# A nanobody against a Granulicella DUF1425 protein

Target, a DUF1425 domain-containing protein from Granulicella (possibly a single domain of it): MNRMRLLAGAGVVMVLAGVSGCRSPYVQADVKNASGATVNLVEVDYPSASFGVQSLAPGAEFHYRFKILGEGETQILWTDAAEKQHTVKGPSLHEGLQGPLMVTITGATATWETQLH

Starting binder, a 120-residue nanobody (VHH): QVQLQESGGGLVQAGGSLRLSCAASGSTFSIDVMGWYRQAPGKEREFVAGIDSDGITFYADSVKGRFTISRDNDTVYLQMNSLKPEDTAVYYCAAGSRSGSPYPDEYSYWGQGTQVTVSS

Computed backbone of the complex, before any changes:
């Protein structure tokens, strides 16, 4: 009597696979510290709001998701181990964009990569 | 379920400071994000600040640099400095089970609100 296993497996797979994987209404942000030293007061500004962490160890990263409300430029700010503040402008965003956005602190500057649509 | 108890509201002159507190009780193990919203008369409720269990903080542009959110276990605080008459509103504590979101549909629990009035 193997029909129950097949029905249960097929039903569970169909429900899980069909619904949860189709879309994300958010920008999925990833902020990485590749500078080789701890950075502090890491802040990402986007249209209407900001997010950040107080401290980010060398090689560490954190994730955040947001919806874009309005339009405008992005930027990242941080304070390095020598207590110098840095600001690096990122891409201009407009309402409705979604997908991955990555910003990597590389030292005295940062690099932005996006696949927004 | 979860109950949120707010305190610290009141009347203050412009340029002054207030510190809001919100203590969560009940089934608090399900809480990840805590934060603050506000609603002025005749206006829609708007996001103020939030903090999740990973220590990620997030702020509306209108309060950035003036307000600081912090958290000690199931109690969240909002330190409000350099207050302006535009900050006058009822401030609501909110809590939810999903991290990293300033959006109200992510919050399942809401406090009754505490009035903040900033006089010019």
């Amino acid at each position: 009597m193997n029909r129950m296993r097949l029905l249960a497996g097929a039903g569970v797979v169909m429900v899980l696979a069909g619904v949860s994987g189709c879309r994300s209404p958010y920008v999925q942000a990833d902020v990485k510290n590749a500078s080789g030293a701890t950075v502090n007061l890491v802040e990402v500004d986007y249209p209407s709001a900001s997010f950040g962490v107080q401290s980010l160890a060398p090689g560490a990263e954190f994730h955040y998701r947001f919806k874009i409300l309005g339009e405008g430029e992005t930027q990242i700010l941080w304070t390095d181990a020598a207590e110098k503040q840095h600001t690096v402008k990122g891409p201009s965003l407009h309402e409705g964009l979604q997908g991955p956005l990555m910003v990597t602190i590389t030292g005295a500057t940062a690099t932005w990569e996006t696949q927004l649509h | 379920q979860v109950q949120l108890q707010e305190s610290g509201g009141g009347l203050v002159q412009a340029g002054g400071s207030l510190r809001l507190s919100c203590a969560a009780s009940g089934s608090t193990f399900s809480i990840d994000v805590m934060g603050w919203y506000r609603q002025a008369p005749g206006k829609e409720r708007e996001f103020v600040a939030g903090i999740d269990s990973d220590g990620i903080t997030f702020y509306a542009d209108s309060v950035k640099g003036r307000f600081t959110i912090s958290r000690d276990n199931d109690t969240v605080y909002l330190q409000m400095n350099s207050l302006k008459p535009e900050d006058t509103a009822v401030y609501y504590c909110a809590a939810g089970s999903r991290s990293g979101s300033p959006y109200p549909d992510e919050y399942s629990y809401w406090g009754q609100g505490t009035q903040v009035t900033v006089s010019s």

Residues are numbered sequentially along each chain, without an antibody numbering scheme. All structures and binding effects here are computational predictions, with no experimental measurements behind them.

## The site

The site lies mostly on the target's strands and includes a hydrophobic patch of Phe51, Val53, Phe62 and Tyr64. The binder's CDR2 runs alongside, with Thr57 and Tyr59 making backbone hydrogen bonds to target Gly52 and Ser50. In the binder's framework, Asp61 hydrogen-bonds to target Ser48 and Ala49, and Lys64 forms salt bridges with target Glu43 and Asp45. CDR3 meets the target's Tyr26, Arg65, Phe66 and Lys67.

Each design is built on the template, meaning the best binder so far, and compared with it. Swaps are always in the binder, and the residues they contact are the target's.

## The target's aromatic residues

The first design is Phe58Arg, in CDR2, where the phenylalanine rests against target Phe51 and Tyr64. The swap reads as a large loss for predicted binding, and the template stays. No reliable pose emerges, so the arginine's contacts are unknown. A long, charged side chain is presumably a poor match for these aromatic rings.

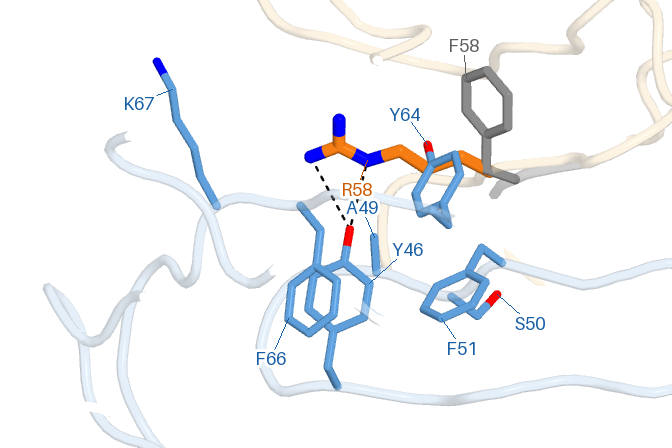
Phe58Arg near target Phe51 and Tyr64, with the old side chain gray, the new one orange and target residues blue. Here and below, any dashes link polar atoms that lie close in one sampled model; the text counts only contacts that most of the models share.

Tyr103Phe removes a hydroxyl from CDR3. The tyrosine lies against target Tyr26, Phe66 and Lys67 and hydrogen-bonds to the Lys67 backbone. The swap is predicted to disfavor complex formation and is dropped. Phenylalanine retains only the packing on Lys67, which suggests that a polar group helps anchor this position.

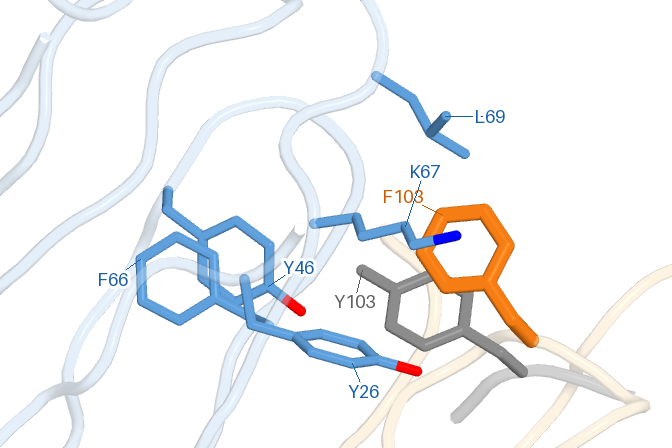
Tyr103Phe with target Tyr26, Phe66 and Lys67.

Phe58Ala cuts the ring that touches target Phe51 and Tyr64 down to a methyl group. Predicted target binding is enhanced, and this mutant becomes the template. Alanine still reaches both residues, although binder Tyr103 loses its contact with target Phe66. The ring appears dispensable, and a smaller side chain may let CDR2 settle more comfortably.

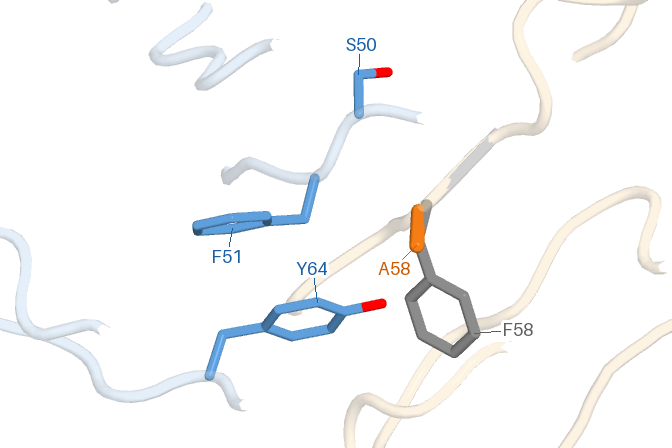
Phe58Ala with target Ser50, Phe51 and Tyr64.

Ile56Met changes the CDR2 residue nestled against target Val53, Phe62 and Tyr64. Swap it in and the modelled binder ends up much weaker, so isoleucine stays. Methionine touches the same residues, leaving the drop unexplained by contacts. Its longer, flexible chain may fit less well than a branched one.

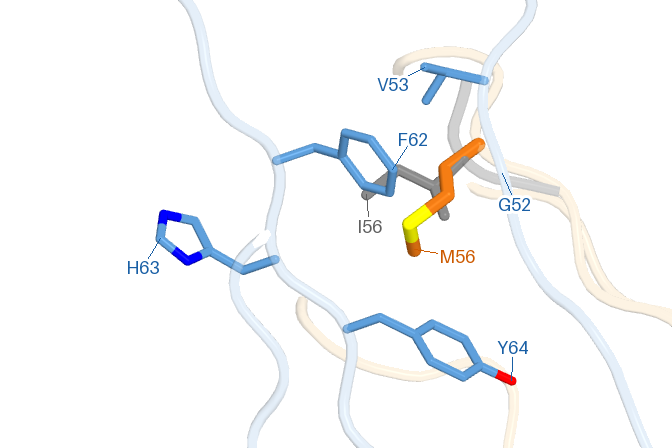
Ile56Met with target Val53, Phe62 and Tyr64.

## The Arg65 region and the CDR2 strand

The next design combines Ser101Ala and Tyr103Asp in CDR3. The serine only grazes target Tyr26, Tyr64 and Arg65, while the tyrosine leans on Lys67 and hydrogen-bonds to its backbone. The prediction is probably a better binder, and both swaps enter the template.

Ala101 now packs against Tyr26 and forms a backbone hydrogen bond with Arg65. Asp103 hydrogen-bonds to Tyr26 and makes a salt bridge with Lys67, and binder Ser99 gains a backbone hydrogen bond to Arg65. An acid plausibly suits this positively charged stretch, but neither swap can be credited separately.

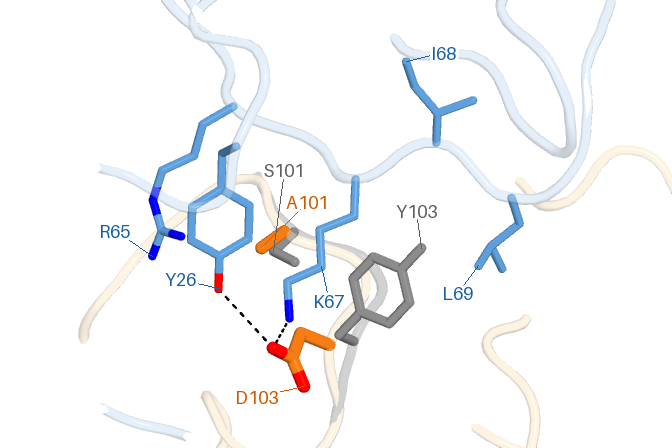
Ser101Ala and Tyr103Asp with target Tyr26, Arg65 and Lys67.

Ile56Val takes one carbon from the side chain touching target Val53, Phe62 and Tyr64. For predicted binding this is a non-event, and the template keeps isoleucine. Valine holds the same contacts, so a slightly smaller branched residue seems sufficient.

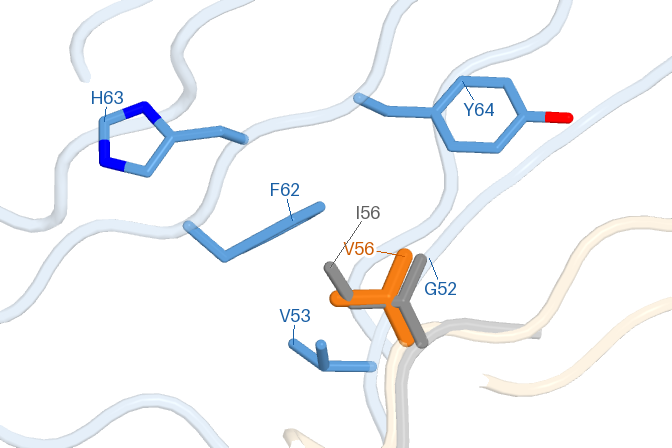
Ile56Val with target Val53, Phe62 and Tyr64.

Arg98Leu removes a CDR3 positive charge that sits against the target's equally positive Arg65. The swap is expected to leave complex formation essentially unaffected and is not kept. Leucine only brushes Arg65. Either the repulsion costs little, or relieving it is offset by the lost packing.

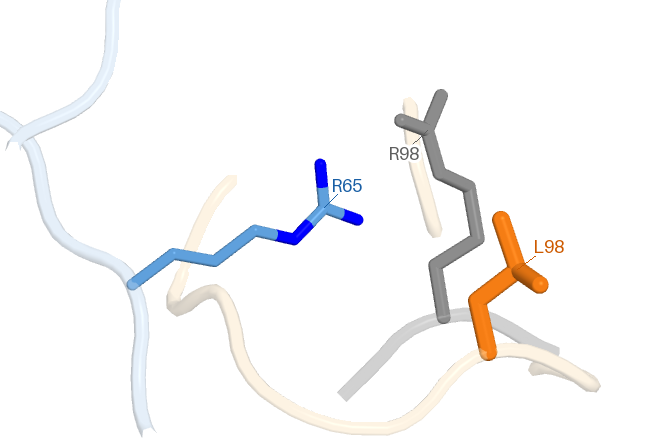
Arg98Leu beside target Arg65.

Tyr59Trp enlarges a CDR2 residue whose contact is a backbone hydrogen bond with target Ser50. Computed target binding is enhanced, making this mutant the template. Tryptophan keeps the bond and also lies against Glu43, Ser50 and Phe51. Its broad indole ring probably covers surface that tyrosine leaves unused.

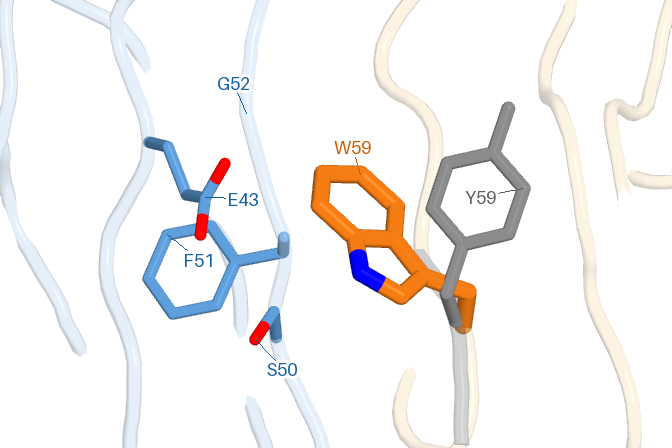
Tyr59Trp with target Glu43, Ser50 and Phe51.

Ala58Ile and Ala101Glu come together in the next design. Ala58 touches target Phe51 and Tyr64, while Ala101 touches Tyr26 and shares a backbone hydrogen bond with Arg65. With these swaps the predicted binder ends up far weaker, and both alanines stay.

Ile58 keeps only Tyr64, Glu101 keeps Tyr26 but loses the Arg65 bond, and binder Ile56 comes away from target Val53. Extra bulk may displace either loop, and the blame cannot be divided.

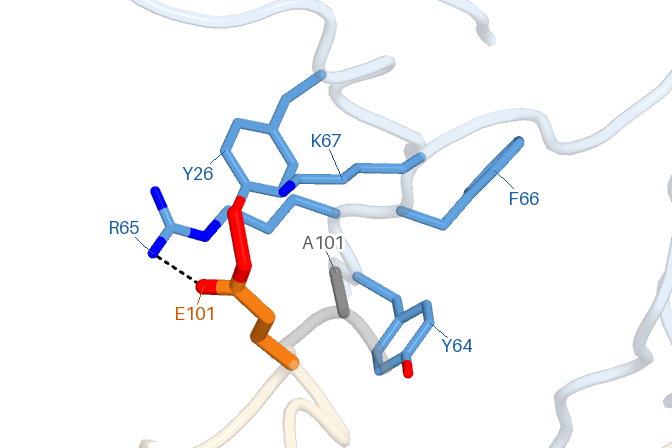
Ala101Glu with target Tyr26, Arg65 and Lys67.

Arg98Glu reverses the charge next to target Arg65. The computed verdict is probably a neutral change, and the template is unaltered. Glutamate does form a salt bridge with Arg65. Such a pair may gain little if water already solvates both charges well.

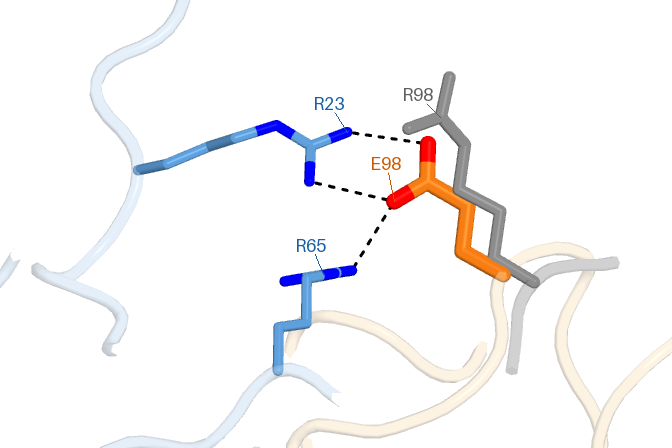
Arg98Glu with target Arg23 and Arg65.

Another design pairs Ala58Ile with Arg98Trp, replacing the alanine against target Phe51 and Tyr64 and the arginine near target Arg65. Together they amount to a large loss for predicted binding, and neither is kept.

Ile58 touches both aromatic residues and Trp98 lies against Arg65, so the contacts offer no clear explanation. Isoleucine is the suspect, since it also appears in the earlier pair and other swaps at 98 are tolerated. Its branch close to the backbone could crowd the strand, but neither swap is tested alone.

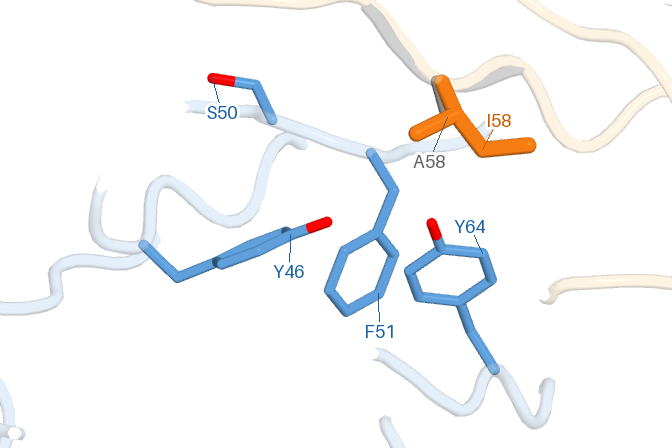
Ala58Ile with target Ser50, Phe51 and Tyr64.

## CDR2 beside Val53 and Phe62

Ile56Phe introduces a ring where isoleucine meets target Val53, Phe62 and Tyr64. It is predicted to strongly disfavor complex formation, so the template stands. Phenylalanine keeps these contacts and adds Phe51. As with methionine, the contacts do not account for the result, and shape seems to matter more than the extent of hydrophobic contact.

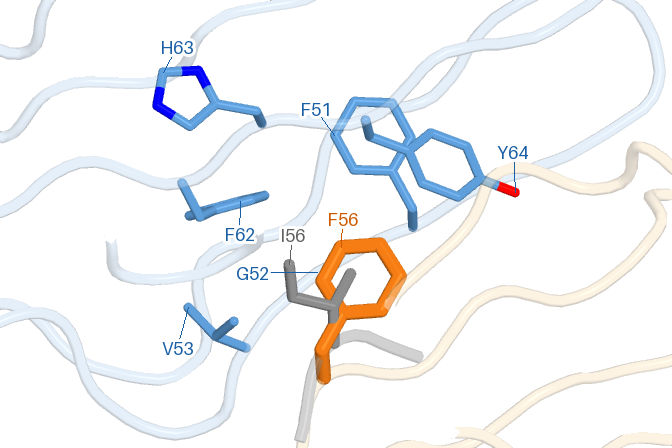
Ile56Phe with target Phe51, Val53, Phe62 and Tyr64.

Gly55Phe and Ile56Leu change adjacent CDR2 residues. The glycine skims target Gly52 and Val53, and the isoleucine sits against Val53, Phe62 and Tyr64. Predicted target binding is preserved in this mutant, which does not replace the template. Leucine keeps isoleucine's partners, while Phe55 merely grazes Gly52, so its ring apparently finds little to hold.

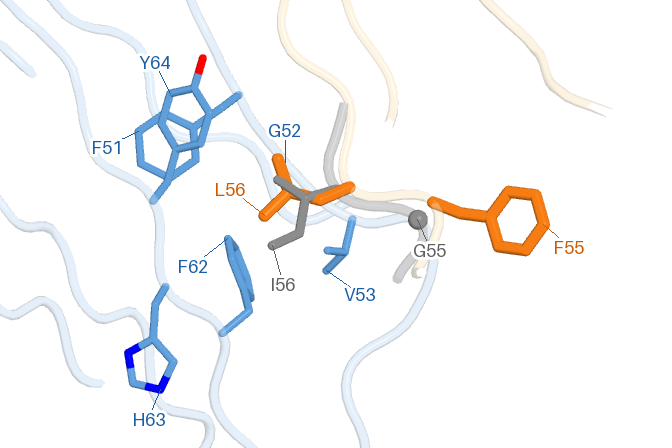
Gly55Phe and Ile56Leu with target Gly52, Val53, Phe62 and Tyr64, the old binder overlaid on the new pose.

## The Ser50 strand and the surrounding loop contacts

Trp59Leu replaces the indole that covers target Glu43, Ser50 and Phe51 and whose residue shares a backbone hydrogen bond with Ser50. Swap in leucine and the modelled binder ends up weaker, so tryptophan stays. Only the backbone bond remains, probably because leucine is too small to span this surface.

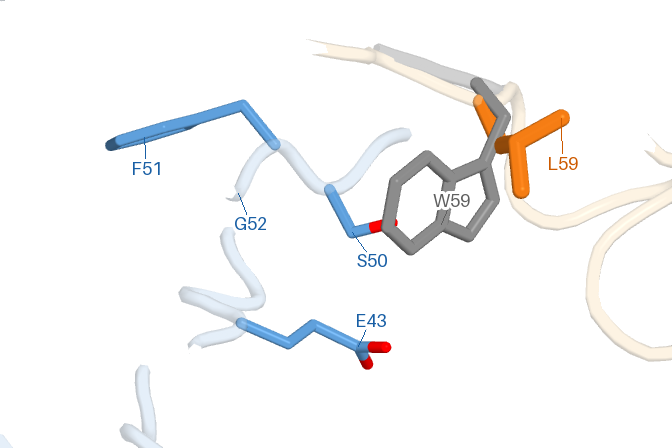
Trp59Leu with target Glu43, Ser50 and Phe51.

Trp59Met puts a longer, flexible chain in place of the same ring over target Glu43, Ser50 and Phe51. The prediction is probably a worse binder, and the swap is dropped. Again the Ser50 backbone bond survives without the packing. Hydrophobicity alone does not seem to substitute for a wide, flat face.

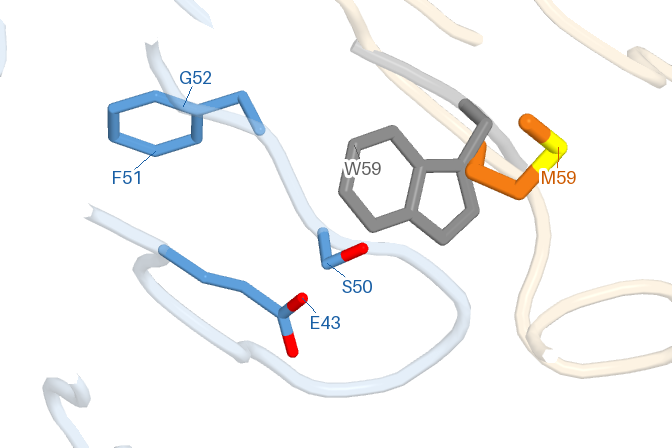
Trp59Met with target Glu43, Ser50 and Phe51.

Glu106Asp shortens the CDR3 acid that hydrogen-bonds to target Tyr26 and forms a salt bridge with Arg65. It is a non-event for computed binding, and glutamate remains. Aspartate keeps the salt bridge but loses the hydrogen bond, suggesting that the Tyr26 bond adds little.

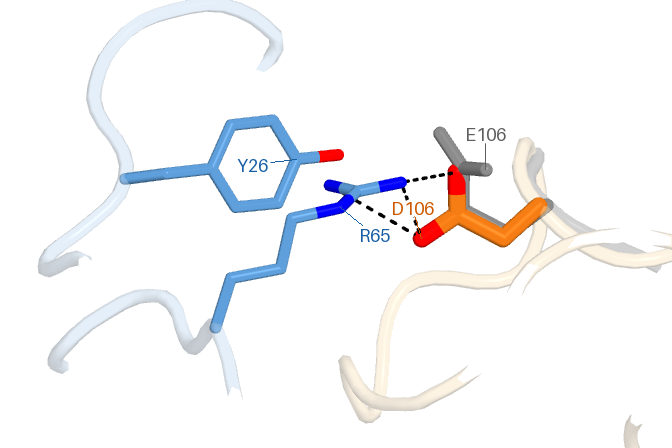
Glu106Asp with target Tyr26 and Arg65.

Trp59Thr and Pro102Ile alter CDR2 and CDR3 at once. The tryptophan lies on target Glu43, Ser50 and Phe51, and the proline on Phe66. The pair is expected to disfavor complex formation and is not carried forward.

Thr59 keeps just the Ser50 backbone bond, while Ile102 leaves Phe66 and only brushes Tyr46, Tyr64 and Lys67. Losing the indole could be enough to explain the result, so the proline's contribution stays uncertain.

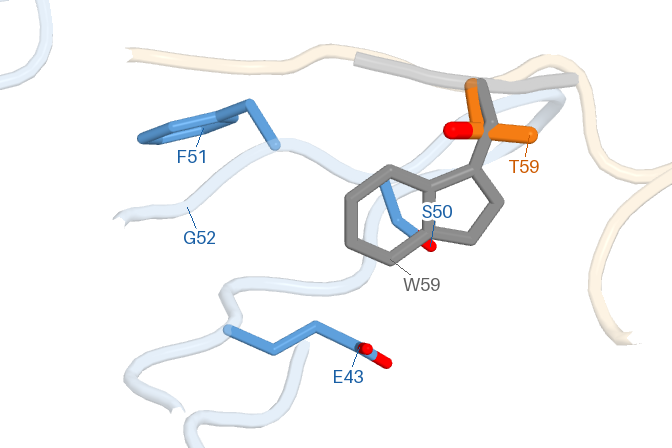
Trp59Thr with target Glu43, Ser50 and Phe51.

Ile56Leu, now alone, moves the branch point of the side chain facing target Val53, Phe62 and Tyr64. Modelled target binding is preserved, and the template keeps isoleucine. Leucine makes the same contacts, consistent with a preference for branched aliphatic residues. The result also implies that Gly55Phe has little effect in the earlier pair.

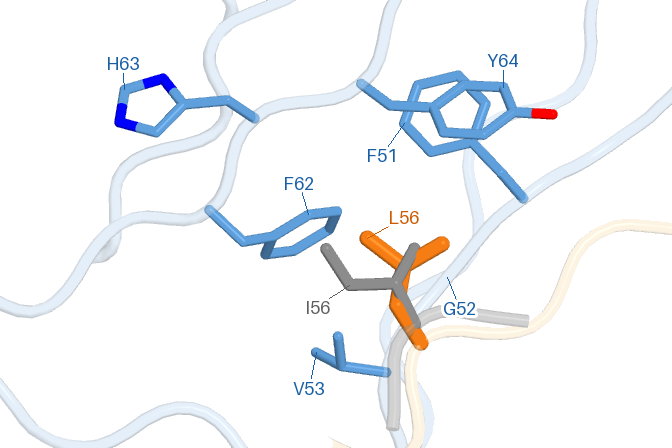
Ile56Leu with target Val53, Phe62 and Tyr64.

## The whole interface

The best design carries Phe58Ala, Tyr59Trp, Ser101Ala and Tyr103Asp. It is predicted to bind far better than the starting nanobody, with a confidently modelled interface.

Final sequence: QVQLQESGGGLVQAGGSLRLSCAASGSTFSIDVMGWYRQAPGKEREFVAGIDSDGITAWADSVKGRFTISRDNDTVYLQMNSLKPEDTAVYYCAAGSRSGAPDPDEYSYWGQGTQVTVSS

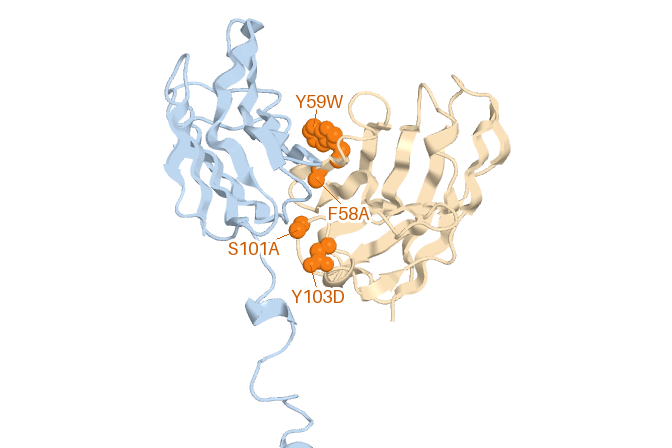
The final complex, with the target pale blue, the binder pale orange and side chains that differ from the start as orange spheres.

## What the target wants from a binder

In CDR2, the predictions favor close matching of shape. Binder position 56 takes isoleucine, valine or leucine against target Val53, Phe62 and Tyr64. Position 58 does best with alanine against Phe51 and Tyr64, and position 59 with tryptophan over Glu43, Ser50 and Phe51. The backbone bonds from binder 57 and 59 persist in the best design, as do the contacts of framework Asp61 and Lys64, though Thr57 and these framework residues are never varied.

In CDR3, the predictions favor Ala101 together with Asp103, engaging target Tyr26, Arg65 and Lys67, with Pro102 retained against Phe66. Either acid serves at 106. Position 98 accepts a positive, neutral or negative side chain with little predicted difference.

The predictions argue against methionine or phenylalanine at 56, arginine at 58, smaller aliphatic residues at 59, and phenylalanine at 103. Isoleucine at 58 also warrants caution, although the evidence against it comes only from paired swaps.